# A nanobody against the strand edge of an MD-2-related domain

The surface covered by the nanobody consisted of β-strands and neighbouring loops, with exposed isoleucines, backbone groups available for hydrogen bonding and scattered charges. It belonged to an MD-2-related lipid-recognition domain-containing protein from Streptomycetaceae. All structures and outcomes described here were computed, and no affinity was measured.

Target sequence: MAITWTNAGSSDHLKVSDVSFDPQTPVKGKDLTVTLTGTLNTDVTSGEARSTLKYGIITVLKQNEPLDAAAAGPYAPQIVIPIPADSPSGSYMGSVGLTDQNDQEIACINLSLSLS

Starting nanobody: QVQLVESGGGSVQAGGSLRLSCAASGSSISTYTVGWYRQAPGKQRELVAAILSDGRTHYADFVKGRFTISRDNAKNTVYLQMNSLKPEDTAVYYCKAQEVYVDRGRRAIAYWGQGTQVTVSS

The predicted pose of the binder on its target:
Amino acid sequence: MAITWTNAGSSDHLKVSDVSFDPQTPVKGKDLTVTLTGTLNTDVTSGEARSTLKYGIITVLKQNEPLDAAAAGPYAPQIVIPIPADSPSGSYMGSVGLTDQNDQEIACINLSLSLS
Amino acid sequence: QVQLVESGGGSVQAGGSLRLSCAASGSSISTYTVGWYRQAPGKQRELVAAILSDGRTHYADFVKGRFTISRDNAKNTVYLQMNSLKPEDTAVYYCKAQEVYVDRGRRAIAYWGQGTQVTVSS
Repeated sequence: MAITWTNAGSSDHLKVSDVSFDPQTPVKGKDLTVTLTGTLNTDVTSGEARSTLKYGIITVLKQNEPLDAAAAGPYAPQIVIPIPADSPSGSYMGSVGLTDQNDQEIACINLSLSLS
Repeated sequence: QVQLVESGGGSVQAGGSLRLSCAASGSSISTYTVGWYRQAPGKQRELVAAILSDGRTHYADFVKGRFTISRDNAKNTVYLQMNSLKPEDTAVYYCKAQEVYVDRGRRAIAYWGQGTQVTVSS
């Protein structure tokens, strides 16, 4: 099953043009790399990447990773989501949110995926 | 560091009841989502029930009102009351405590117990 995504951001510094996934079919116990491709409208000196994966109301993964500095212009940050090997099979909702040094939103996307 | 120890498993005839306990030590699990999982031989481990820190609960469809999960934060313990047991409920039952809040630069950690055997005979 392919991963789908929607843009959930509202005053984003990153104008997301595409989101890609490696692997394209998520696998229990393997890293899922999410790449947000777009154009950054301001410099980012530091920040956070927040990832959440939920099975219904149950959080199965939550993480905060530091975000590297980047100059305005083309920008394609990668966020690694380590899918737990013990994840139940079924449908998941996820999110990836990026914030800058001023706690302002860089980007926010929602994910929909299935684990078998 | 959290350590989980399940107890309360055993053998029971169909229609019977068992109460499983998941006792945590090392740190409080009051802010964790705690779940019960089960694994029968040759099958994947599957979620049975979970309870969030705010008391909301989730049950797998196969439970059909027969099991109740509850939390006693004063005893740092989570329970699974299992009623109307069926032979297909036979499995090793595991407790999992999942962190849901993380500080910057961290990943949420999950802890597992060693499991307790539940055997339901006809």

Numbering runs sequentially along each chain, without an antibody scheme.

In the starting model, the binder's CDR3 loop paired backbone to backbone with target Lys62 and Asn64, while CDR2 rested against target Ile57 and Ile58. Binder Lys96 and Arg104 formed salt bridges with target Asp86 and Glu48, respectively. A script chose the changes, and each round was compared with the working design, the best found up to then.

## Round 1: H58P

Checked in silico, H58P looked like a large downgrade. Binder His58, in CDR2, had packed on target Ile57 and Ile58, whereas the proline variant could not be placed reliably. Proline may have both removed that packing and distorted the backbone. The change was dropped.

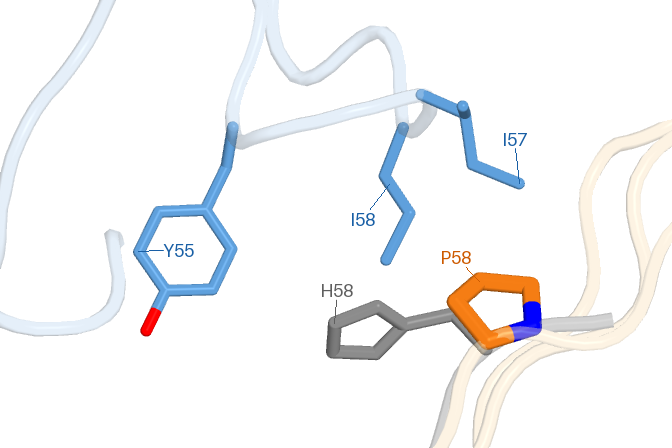
H58P is overlaid on the earlier pose near target Tyr55, Ile57 and Ile58, with the old side chain gray, the new one orange and target residues blue. These views use one predicted model apiece and draw its polar contacts as dashes; the discussion ignores those that don't recur across predictions.

## Round 2: L52G, R104Y and R107N

Together, L52G, R104Y and R107N weakened predicted binding. In CDR2, binder Leu52 had lain against target Ile57. In CDR3, Arg104 had paired with target Glu48, and Arg107 had hydrogen-bonded to target Gln63 and packed on it and Pro82. The variant's pose was uncertain and no single change could be blamed. None was kept.

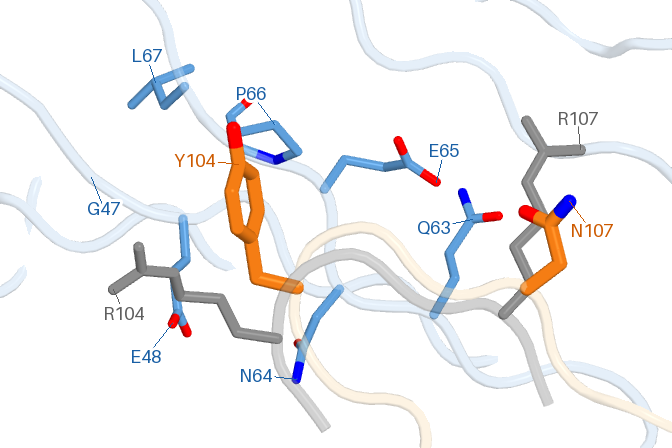
R104Y and R107N are overlaid on the earlier pose near target Glu48 and Gln63 through Leu67.

## Round 3: V100L and G105Y

Binding was evaluated for V100L with G105Y, and the pair was predicted to help. Binder Val100 had only grazed target Thr59 and Lys62; the longer leucine packed on Thr59, and its backbone hydrogen-bonded to Lys62. Binder Tyr105 retained the glycine's backbone bond to target Asn64 and added packing on Glu65 and Pro66, a good partner for an aromatic ring. Either CDR3 change could have contributed, and both entered the working design.

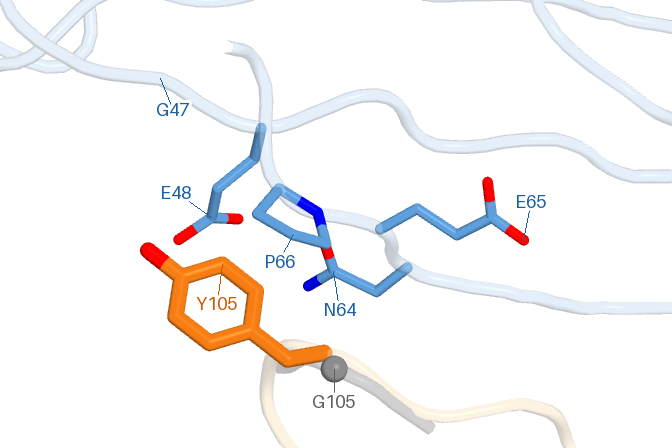
G105Y is shown with target Glu48, Asn64, Glu65 and Pro66.

## Round 4: L100Y and R104L

The computed verdict on L100Y with R104L was strongly detrimental. A bulky ring replaced the binder leucine lying on target Thr59, and position 104 lost the charge that paired with target Glu48. With no dependable pose, the two effects could not be separated. The pair was discarded.

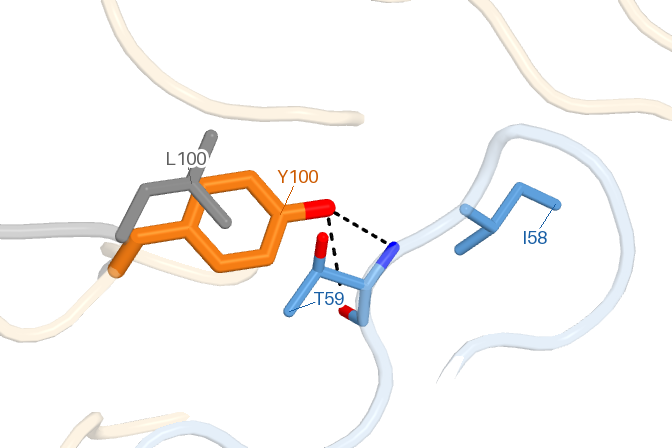
L100Y is shown beside target Ile58 and Thr59.

## Round 5: R56K, Y105I and R106M

What R56K, Y105I and R106M did was sharply reduce predicted binding. Binder Arg56 had merely brushed target Ile57, while Tyr105 and Arg106 had both bonded to the backbone of target Asn64. Losing the ring over target Pro66 may have mattered, but the binder's placement was too uncertain to tell. All three were set aside.

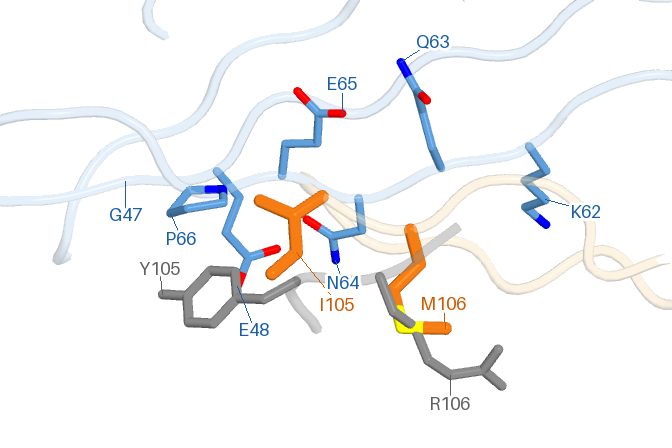
Y105I and R106M are overlaid on the earlier pose along target Lys62 through Pro66.

## Round 6: D103E

On computational testing, D103E appeared to be a major step down. Binder Asp103, in CDR3, had scarcely reached target Asn64, and glutamate kept its charge while adding one methylene. Yet no convincing pose emerged. The contacts did not explain this result, and aspartate stayed.

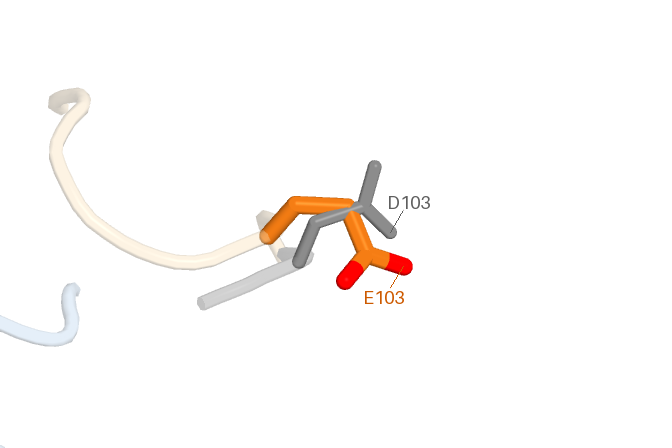
D103E is shown with no target residue close enough to be drawn.

## Round 7: Q98P, L100R and R106F

Q98P, L100R and R106F greatly weakened modelled binding. Binder Gln98 had lightly touched target Thr59 and Val60, Leu100 had packed on Thr59, and Arg106 had paired with the backbone of target Asn64. Proline could have disrupted CDR3, and the new arginine could have been repelled by target Lys62, but the unresolved pose left both ideas open. The set was rejected.

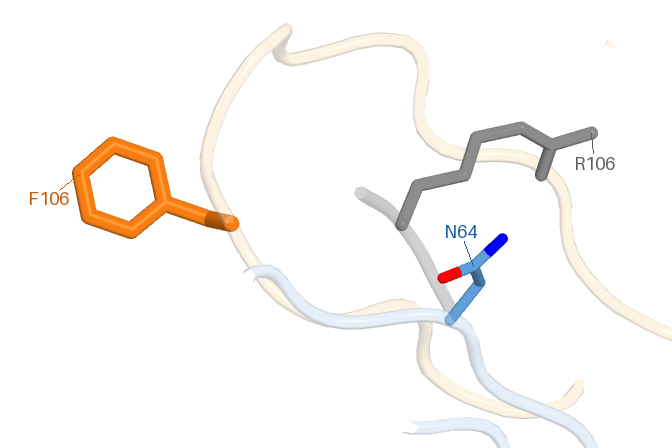
R106F is overlaid on the earlier pose beside target Asn64.

## Round 8: L100G and Y105G

Evaluation of L100G with Y105G predicted considerable harm to binding. The binder's two glycines kept the backbone bonds to target Lys62 and Asn64, but the packing on target Thr59, Glu65 and Pro66 disappeared. Backbone pairing alone thus seemed insufficient, although added flexibility may also have hurt. Leucine and tyrosine were retained.

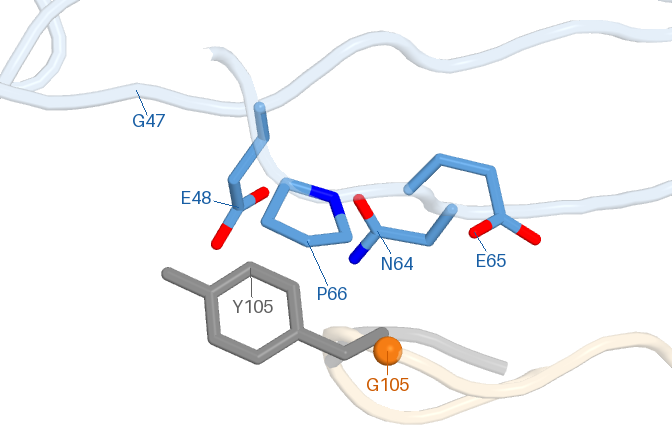
Y105G is shown with target Glu48, Asn64, Glu65 and Pro66.

## Round 9: R106I

For R106I, the predicted effect was severely detrimental. Binder Arg106 had bonded to the backbone of target Asn64, whereas isoleucine made no lasting contact. Binder Ala108 also lost its backbone bond and packing with target Lys62, though Gln98 gained a bond to the backbone of target Val60. The side chain at 106 apparently influenced how the neighbouring backbone lay along the target. Arginine stayed.

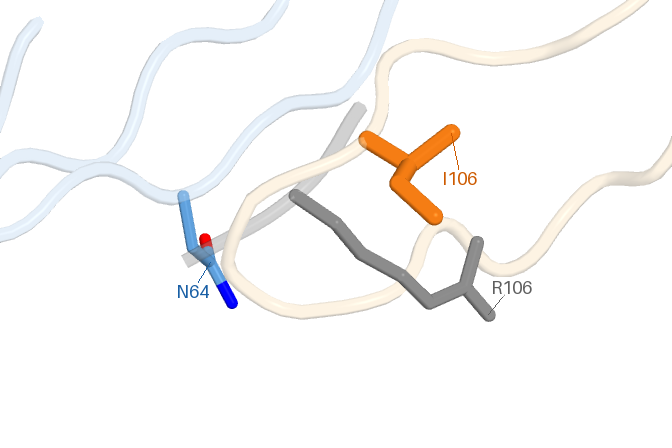
R106I is shown beside target Asn64.

## Round 10: A108W

The effect of A108W was to cut predicted binding steeply. Binder Ala108 had packed on target Lys62 and paired with its backbone. Tryptophan was probably too large for so close an approach, although there was no trustworthy pose to confirm it. The change was not adopted.

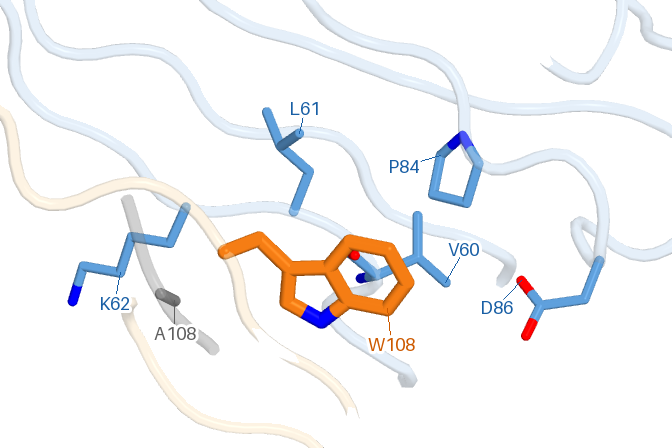
A108W is shown with target Val60, Leu61, Lys62, Pro84 and Asp86.

## Round 11: A50P, R104E and Y105I

In silico, A50P, R104E and Y105I looked like a substantial downgrade. Binder Ala50, in CDR2, had packed on target Ile58, and proline may have strained its strand. R104E put a negative charge where the binder had faced target Glu48, and Y105I removed the ring over target Pro66. The pose was indeterminate, the causes were inseparable, and none was kept.

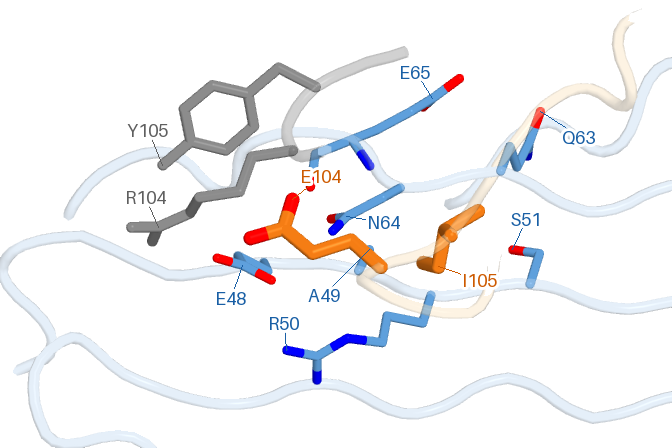
Y105I and R104E are overlaid on the earlier pose near target Glu48, Arg50, Asn64 and Glu65.

## Round 12: L52Y and V102T

L52Y with V102T markedly weakened computed binding. Binder Leu52 had packed on target Ile57, and Val102, in CDR3, on target Lys62. Extra bulk at the first site or a polar hydroxyl at the second might have been responsible, but the variant found no reliable placement. The working design was unchanged.

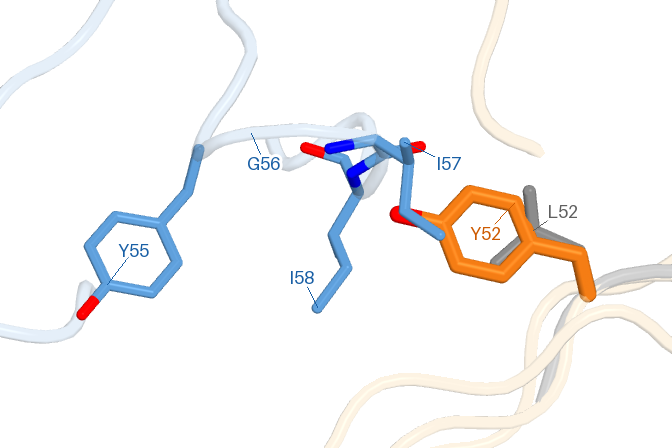
L52Y is overlaid on the earlier pose beside target Tyr55 through Ile58.

## Round 13: T33D, L52A and R104Y

When T33D, L52A and R104Y were evaluated together, they helped predicted binding. In CDR1, binder Thr33 had hardly met target Ile58; aspartate packed on it and hydrogen-bonded to the backbone of target Thr59, a natural role for a carboxylate. Binder Ala52 largely withdrew from target Ile57, and Tyr104 gave up the salt bridge to target Glu48, only skimming Asn64.

Elsewhere, binder Arg56 settled on target Ile57, despite approaching the like charge of target Lys54, and binder Gln98 packed on Thr59. The binder lost hydrogen bonds from Gln44 to target Lys28 and from Tyr105 to Asn64, as well as the packing of His58 on target Ile58.

The new Asp33 bond was a plausible source of the gain, though it was never isolated. R104Y had also appeared in the unfavourable round 2, so its own effect remained unknown. All three changes were carried forward.

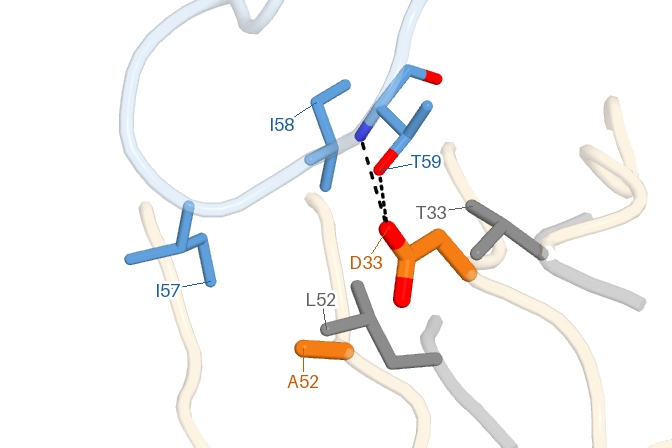
T33D and L52A are shown with target Ile57, Ile58 and Thr59.

## Round 14: Y105R

Y105R was computed to be highly detrimental. Binder Tyr105 by then packed on target Glu48, Asn64, Glu65 and Pro66. Arginine might have paired with either glutamate, yet it yielded no credible pose. This suggested that a broad ring suited the patch better than a complementary charge, and tyrosine stayed.

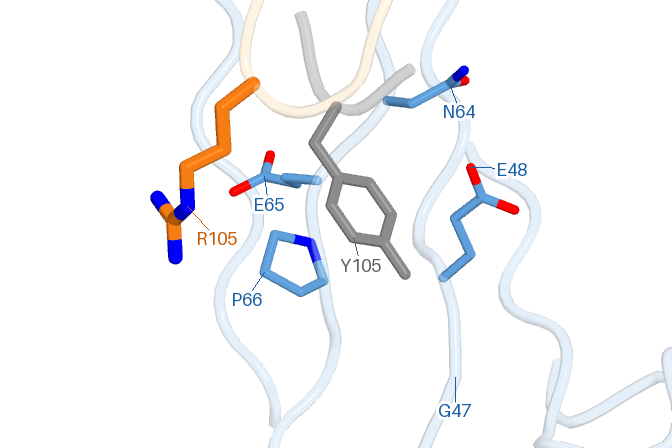
Y105R is shown with target Glu48, Asn64, Glu65 and Pro66.

## Round 15: T57I

What T57I did was boost predicted binding. The binder's position 57, in CDR2, made only glancing contact with the target's Ile57 both before and after, so the contacts did not account for the gain. The isoleucine joined the working design.

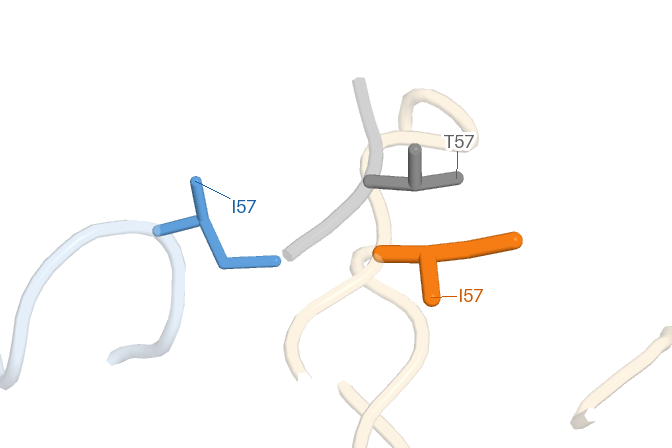
The binder's T57I is shown beside the target's Ile57.

## Round 16: K96Q

Checked computationally, K96Q looked like a large setback. Binder Lys96, at the base of CDR3, had formed a salt bridge with target Asp86. Neutral glutamine could not supply that ion pair, and the pose became uncertain, suggesting that the charge helped anchor the binder. Lysine was retained.

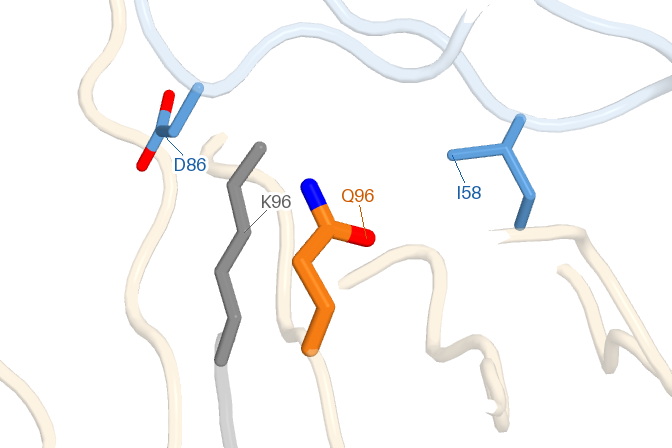
K96Q is shown with target Ile58 and Asp86.

## What the predictions favoured

The best design came from round 15 and carried T33D, L52A, T57I, V100L, R104Y and G105Y. It had a confidently modelled interface and was predicted to bind far better than the start.

Final nanobody: QVQLVESGGGSVQAGGSLRLSCAASGSSISTYDVGWYRQAPGKQRELVAAIASDGRIHYADFVKGRFTISRDNAKNTVYLQMNSLKPEDTAVYYCKAQELYVDYYRRAIAYWGQGTQVTVSS

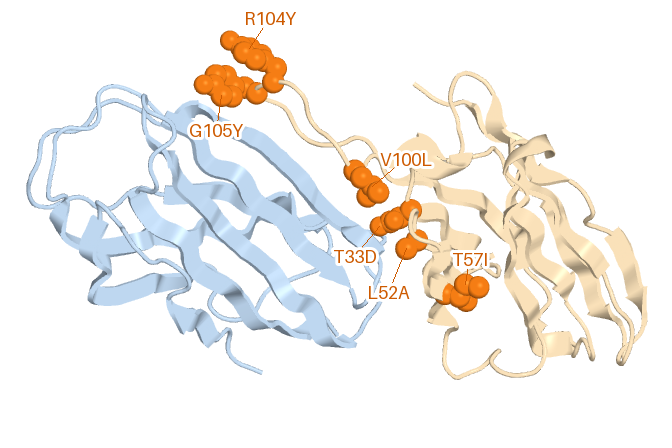
The final complex is shown with the target pale blue, the binder pale orange and the side chains that differ from the start as orange spheres.

The predictions favoured a CDR3 paired with the target's backbone at Lys62 and Asn64, with arginine at binder position 106 and a small residue at 108. Around that pairing, they favoured leucine at 100 against target Thr59, an aromatic ring at 105 over target Glu65 and Pro66, and a positive charge at 96 facing target Asp86.

The target's hydrophobic patch around Tyr55, Ile57 and Ile58 was covered by binder Ala50, Arg56 and His58, together with framework Leu47 and with Asp33, which also bonded to the target's backbone. Isoleucine at binder position 57 and aspartate at 103 were preferred for reasons the contacts did not reveal.

The changes to avoid, according to the predictions, were proline at 58, loss of charge at 96, glutamate at 103, arginine at 105, isoleucine at 106, tryptophan at 108, and glycine at 100 and 105 together. The salt bridge to target Glu48 could be given up in at least one combination, whereas the one to Asp86 appeared worth protecting.